# Mutations in a minibinder against a carboxypeptidase regulatory-like domain protein

The target was a carboxypeptidase regulatory-like domain-containing protein from Catalimonadaceae.

Target sequence: MMKKTLTLIAVVIMSCQNVPSASVPEADSSPIQFLKTSLQVTVRDNIGNVVEGAEVQLFTSKEDYQKETNPVGEKVYTDDKGRAKYIGLDARDYFVNVEKGDLNNFGAGIKTDSLVEKRMNKVTIIIE

The starting binder was a helical miniprotein of 78 residues.

Starting sequence: SDEEEEKALLDYVDDIDNPYELSSETVYGLIKAIEKVLKRREESGEELSPDVKNRLEEMKQRLEEAQKIYEERLKAQQ

Structure prediction before any mutation:
Amino acid sequence: MMKKTLTLIAVVIMSCQNVPSASVPEADSSPIQFLKTSLQVTVRDNIGNVVEGAEVQLFTSKEDYQKETNPVGEKVYTDDKGRAKYIGLDARDYFVNVEKGDLNNFGAGIKTDSLVEKRMNKVTIIIE
Amino acid sequence: SDEEEEKALLDYVDDIDNPYELSSETVYGLIKAIEKVLKRREESGEELSPDVKNRLEEMKQRLEEAQKIYEERLKAQQ
């Protein structure tokens, strides 16, 4: 085996210098620091009515979305306002799968924008 | 700004239809966020509009109720 450890050590040392505890101001001055990155999915049918009881799943890749493998968290079902909420997500994009009976969003390939951290991000998904 | 952060908190809180579906950690964090806004405004002397203050206080009370009942349910499962 070749010896390649020196390069990795130098990178790690530089990363450790970014946490000076003595000069950090009080970290919790902002109320928004308590908020979790979140996503609300509103589900509507193709004539605009909200859809209650729709099954919503999130995925982190197109492949996982297409195969319905490795979903983020548990399945969530929409409420009587057609809304499903995910609390505590990463600030990244997600692929969204929605199904209710024969209605679905298959083939639409719905991908969110990267979520804004510490906010309730909102998307609307149409099923048909 | 403080006003933008307060609006972000209020918008977040307004999207919570059922506090009982939130985790205990999330409930606690939201209570602290609301308390911080209310305390900051009290100390500055700049009043929130009565509507905004009432909405925040009402949600805080609902969150506190959820936290209390959530703790009771956890005890019942032990």

The site combined a target loop, including P31, I32, F34, L35 and K36, with strand residues such as S38, K85, R119 and M120. The binder's first helix spanned both parts, and its second lay along the loop. All structures and binding changes were computed, not measured in the laboratory. Each candidate was built from and compared with the working design, the best one up to that point.

## L9Y and V37A

Binder L9 grazed target L35, and binder V37 rested against target P31. Predicted binding was far weaker, and the starting design was kept. The candidate had no reliable docked position. Tyrosine may have crowded the loop, or alanine may have left P31 less covered.

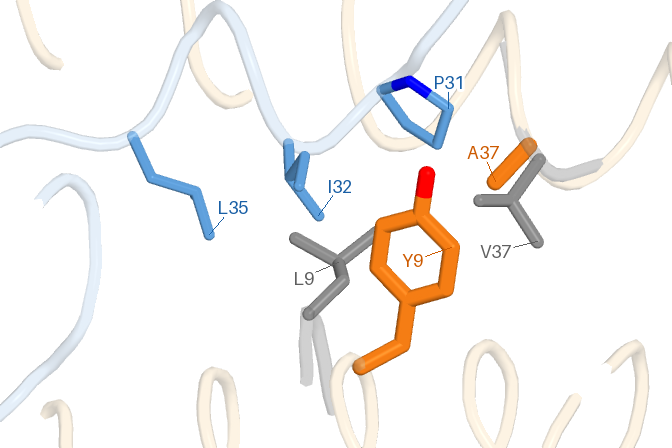
L9Y and V37A overlaid on the earlier pose near target P31, I32 and L35, with old side chains gray, new ones orange and target residues blue. The close-ups each come from a single predicted structure, whose polar contacts are dashed; the text follows the consensus of the predictions, so the two can differ.

## K32Y and A33G

Binder K32 lay against target F34, and binder A33 against target P31 and F34. The pair was predicted to be beneficial and entered the working design. Y32 kept the F34 contact, while G33 only brushed P31. The binder shifted, bringing its L30 onto target L35 and letting its R40 hydrogen-bond to the target S29 backbone. An aromatic partner for F34, or room freed by glycine, could explain the gain.

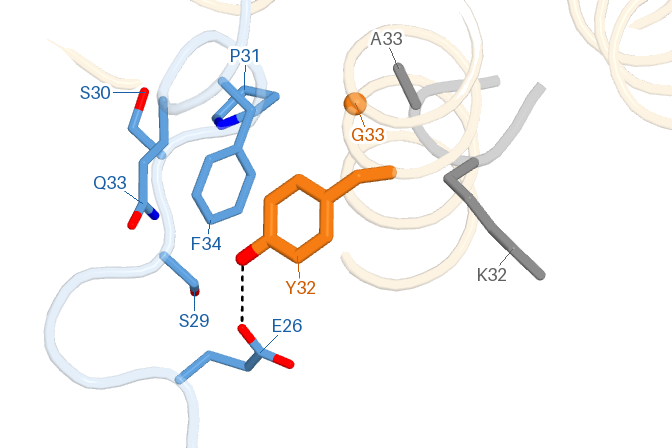
K32Y and A33G near target S29, P31, Q33 and F34.

## D15F

Binder D15 touched target M120, formed a salt bridge with target K122 and hydrogen-bonded through its backbone to target K85. The candidate was predicted to bind better and became the working design. F15 kept the backbone bond and lay across target S38, Q40, K85, I87 and M120. The pose shifted, and binder T26 met target F34 and L35. Covering the largely nonpolar strand surface probably outweighed the lost salt bridge.

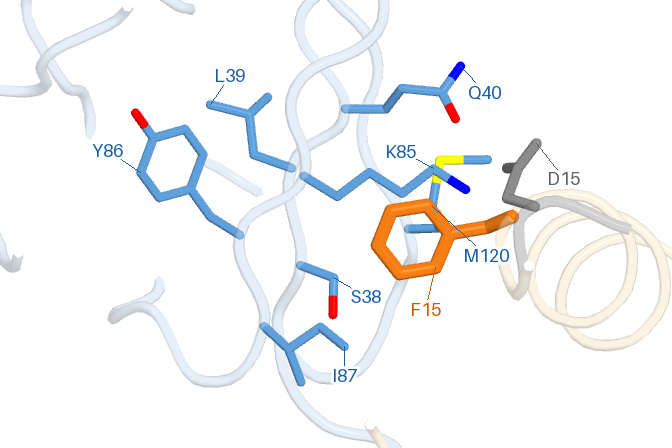
D15F among target S38, Q40, K85, I87 and M120.

## E5S, D17N and E25I

Binder E5 hydrogen-bonded to target S30 and touched P31 and I32. Binder D17 formed a salt bridge with target K85, and binder E25 skimmed target F34 and K36. This candidate ranked far worse, with no dependable placement on the target. Losing the acidic side chains may have removed polar anchors, but no single mutation could be blamed.

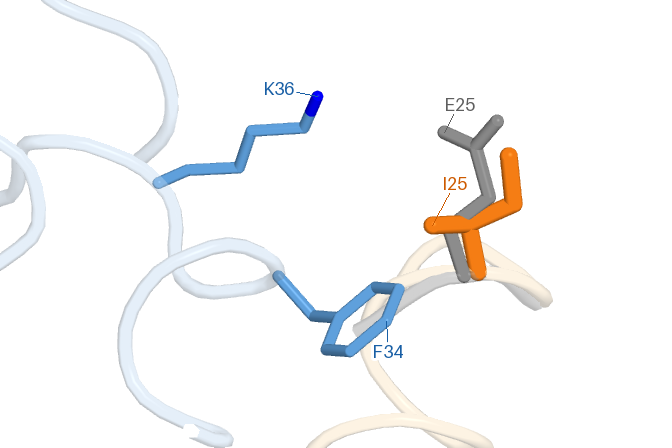
E25I overlaid on the earlier pose beside target F34 and K36.

## F15V and L30K

Binder F15 covered the strand patch around target I87, and binder L30 contacted target L35. The pair was predicted to be strongly deleterious, and the complex could not be modelled with confidence. Valine was probably too short to span the patch, and lysine would have placed a charge beside a hydrophobic residue.

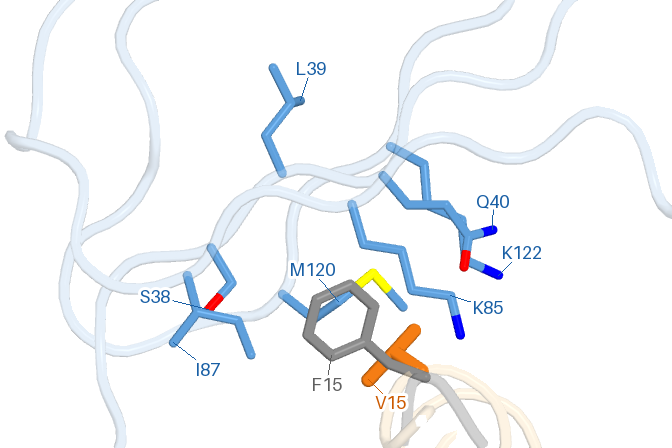
F15V overlaid on the earlier pose near target Q40, K85, I87 and M120.

## E5V and Y12A

Binder E5 bonded to target S30. Binder Y12 lay against target L35, R119 and M120 and hydrogen-bonded to S38 and the K36 backbone. Predicted binding was much weaker, and no credible pose emerged. Alanine could replace neither the ring nor the hydroxyl of tyrosine, although the loss of E5 may also have mattered.

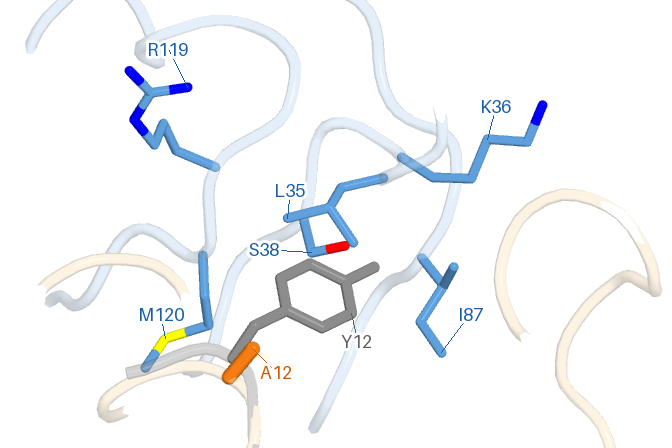
Y12A overlaid on the earlier pose near target L35, K36, S38, R119 and M120.

## F15K, Y32R and S44E

Binder F15 sat on the strands, while binder Y32 now touched target P31 and bonded to the S29 backbone. Binder S44 had no consistent partner. The candidate ranked far worse, and its position was unresolved. Two aromatic contacts had given way to positive charges, and K15 may have been repelled by target K85 and K122.

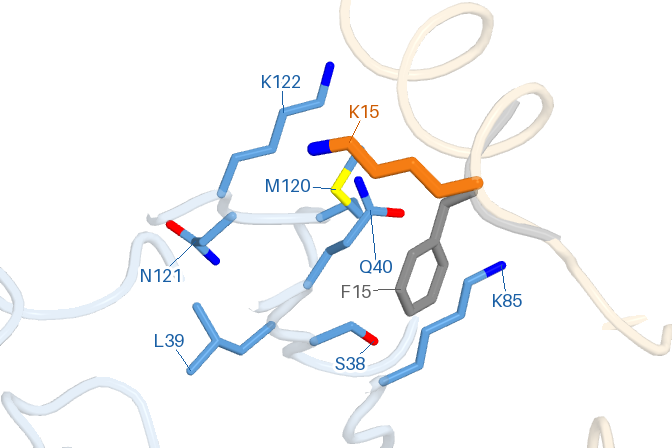
F15K overlaid on the earlier pose near target K85, M120 and K122.

## D17Y and T26W

Binder D17 paired with target K85, close to the like-charged D79. Binder T26 bonded to the target F34 backbone and touched L35. The candidate was predicted to bind far worse. Y17 only grazed target D79, R83 and K85, and W26 met target K36 and I87. In the shifted pose, binder Y12 lost its bond to target S38. The missing salt bridge or the bulk of tryptophan may have been responsible.

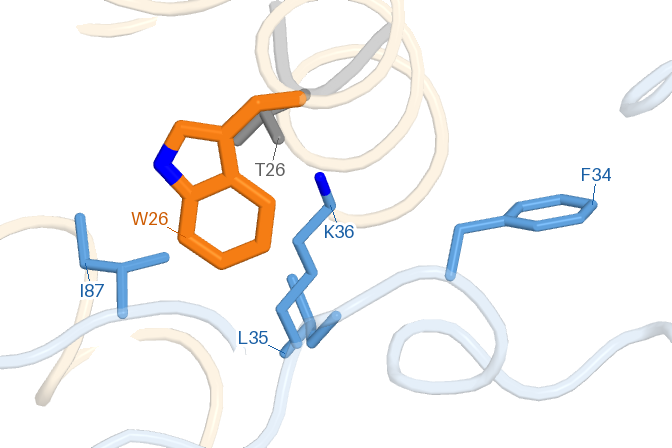
T26W near target F34, L35, K36 and I87, with the old binder overlaid on the new pose.

## D17W

This mutation changed only binder D17, the salt-bridge partner of target K85. It was predicted to be deleterious, and aspartate was retained. W17 lay against target R83 and K85 but could not pair with their charges. The salt bridge therefore seemed worth more than the added contact, despite nearby target D79.

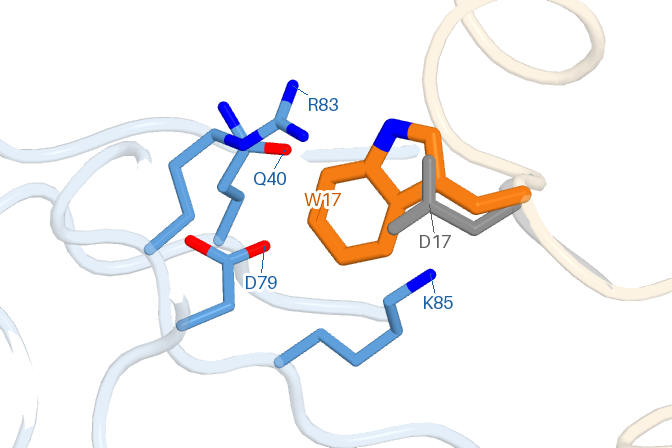
D17W near target D79, R83 and K85, with the old binder overlaid on the new pose.

## T26E and V27A

Binder T26 engaged target F34 and L35, whereas binder V27 had no lasting target contact. Predicted binding was stronger, and both mutations were carried forward. E26 reached target I87, and A27 stayed off the interface. The pose shifted, moving binder L9 from target P31 and I32 to L35 and setting binder E25 against target K36. This reseating may explain the gain, though the mutations were not tested separately.

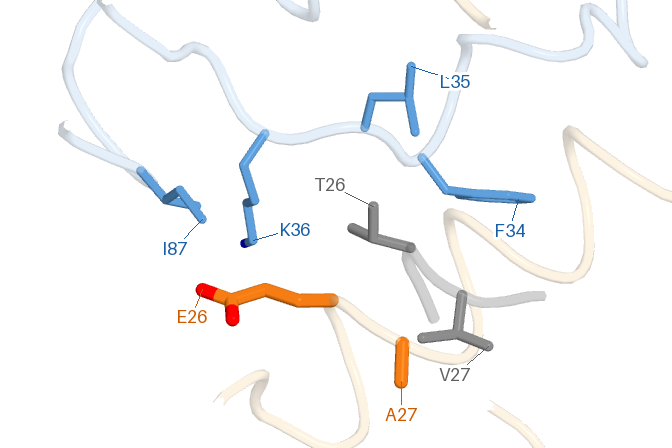
T26E and V27A near target F34, L35, K36 and I87.

## Y20M

Binder Y20, in the loop after the first helix, made no regular contact with the target. The candidate ranked worse and was dropped. M20 made none either, and binder Y12 even gained hydrogen bonds to target S38 and the K36 backbone. The contacts did not explain the result.

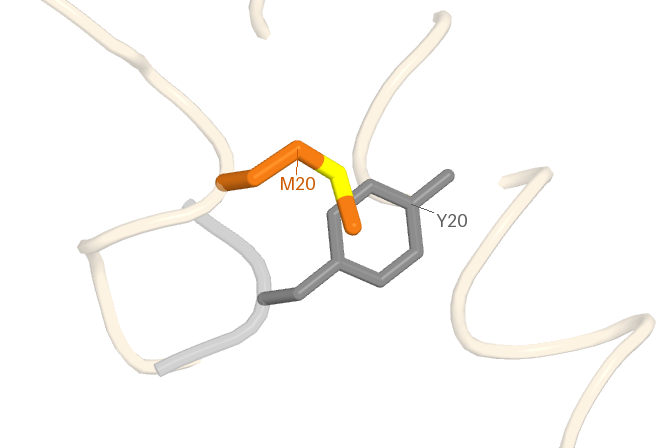
Y20M, with no target residue close enough to be drawn.

## F15L and E25D

Binder F15 spanned the strand patch, and binder E25 formed a salt bridge with target K36. The pair was predicted to bind much worse. L15 kept the backbone bond to target K85 and touched M120 and K122, but left S38, Q40 and I87. D25 scarcely reached target K36. Both replacements appeared too small to do the original jobs.

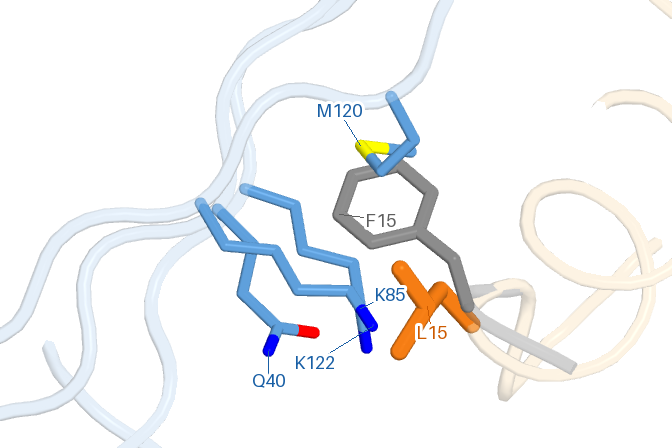
F15L near target Q40, K85, M120 and K122, with the old binder overlaid on the new pose.

## D17Y and G29L

Binder D17 paired with target K85, and binder G29 lightly touched target F34 and L35. Predicted binding was far weaker. Y17 made only marginal contact with K85, while L29 pressed against F34. The binder moved, and its E25 lost the salt bridge to target K36. Leucine may have wedged the helix out of place, compounding the loss of D17.

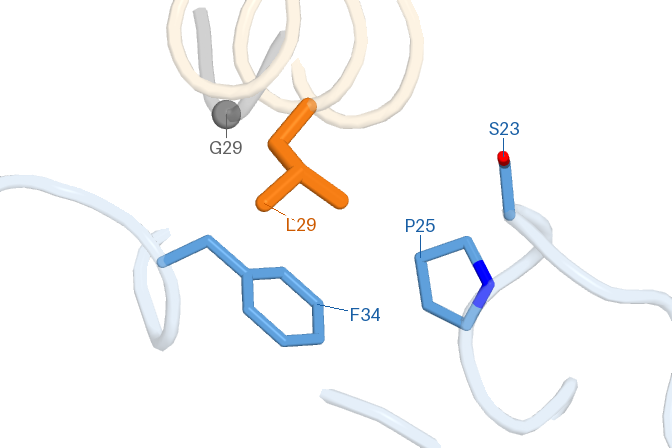
G29L near target S23, P25 and F34.

## L10I, Y32F and Y70F

Binder Y32 lay against target Q33 and F34 and hydrogen-bonded to Q33. Binder L10 and Y70 had no stable target contacts. The candidate ranked better and became the working design. F32 kept both neighbors without the hydrogen bond, suggesting that the ring was sufficient, while I10 and F70 remained off the interface. Binder Y12 regained its bonds to target S38 and K36, but it had also done so in poorer candidates, so the cause of the gain was unclear.

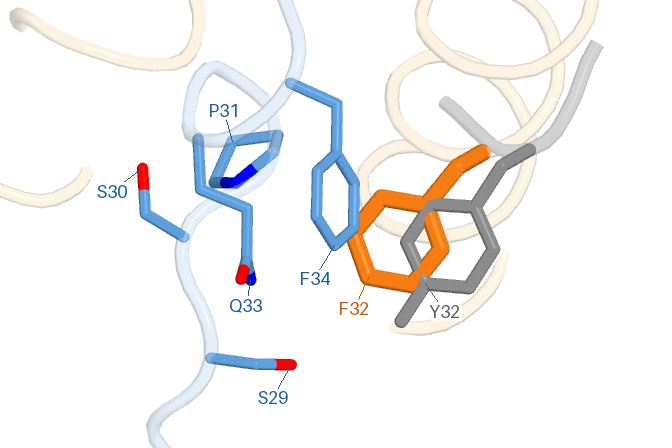
Y32F near target P31, Q33 and F34.

## E26T and V37L

Binder E26 touched target I87, and binder V37 touched target P31. These mutations were predicted to be deleterious and were not kept. T26 returned to target F34 and L35, and L37 lost contact with the target. The pose shifted, breaking the salt bridge between binder E25 and target K36. That loss, or a poor fit of leucine beside P31, may account for the result.

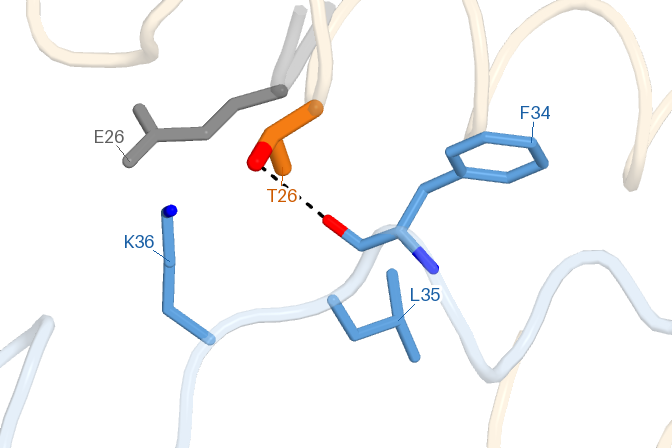
E26T near target F34, L35 and K36, with the old binder overlaid on the new pose.

## K36Y

Binder K36 bonded to the target E26 backbone and touched target S29 and P31. The mutation was predicted to be about neutral, so lysine stayed. Y36 contacted target P25, S29, S30 and P31 and hydrogen-bonded to S29. These gains may have been offset because binder R40 lost its bond to target S29 and binder L9 left target L35.

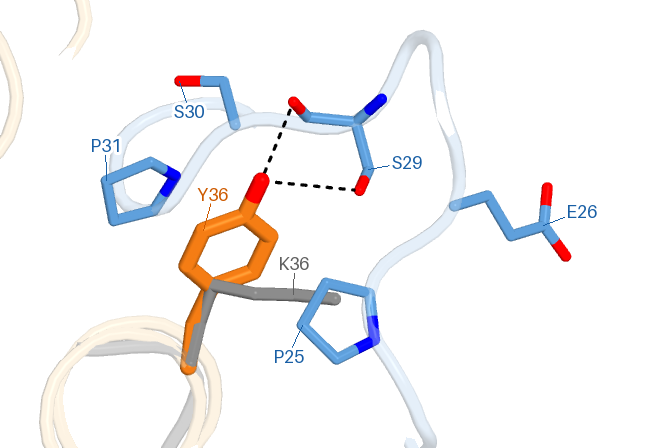
K36Y near target P25, E26, S29, S30 and P31, with the old binder overlaid on the new pose.

## The final design

The best design carried L10I, D15F, T26E, V27A, K32F, A33G and Y70F. It was predicted to bind far better than the start, with a confidently modelled interface.

Final sequence: SDEEEEKALIDYVDFIDNPYELSSEEAYGLIFGIEKVLKRREESGEELSPDVKNRLEEMKQRLEEAQKIFEERLKAQQ

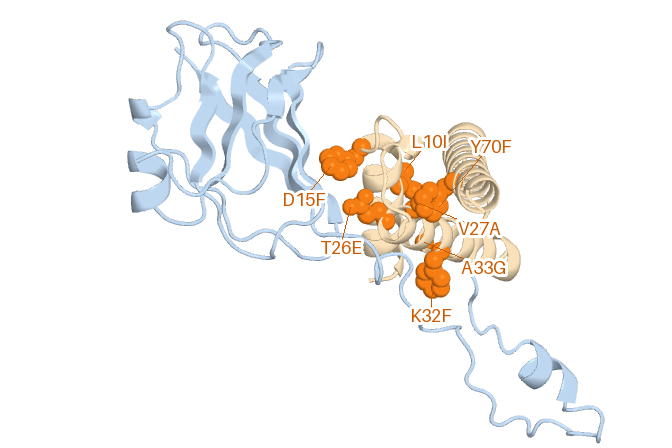
The final complex, with the target pale blue, the binder pale orange and side chains that differ from the start as orange spheres.

## What the predictions favored

The clearest preference was for phenylalanine at binder position 15, covering target S38, Q40, K85, I87 and M120. It outperformed aspartate as a single mutation, and candidates with valine, leucine or lysine there ranked far worse, though each carried other mutations. Beside it, binder Y12 linked target L35 to the strands with its ring and hydrogen bonds.

Acidic residues were favored opposite target lysines: binder D17 for target K85, and the longer binder E25 for target K36. Binder E26, touching target I87, accompanied the preferred pose.

Along the target loop, the predictions favored an aromatic ring at binder position 32 against F34, leucines at 9 and 30 against L35, and valine at 37 against P31. Binder E5 and R40 supplied hydrogen bonds, and position 36 accepted lysine or tyrosine. Most of these preferences were inferred from combined mutations.

The changes to avoid were shrinking binder Y12 or F15, replacing its hydrophobic contacts with positive charges, giving up either salt bridge and, less certainly, adding bulk at binder positions 9, 26 or 29.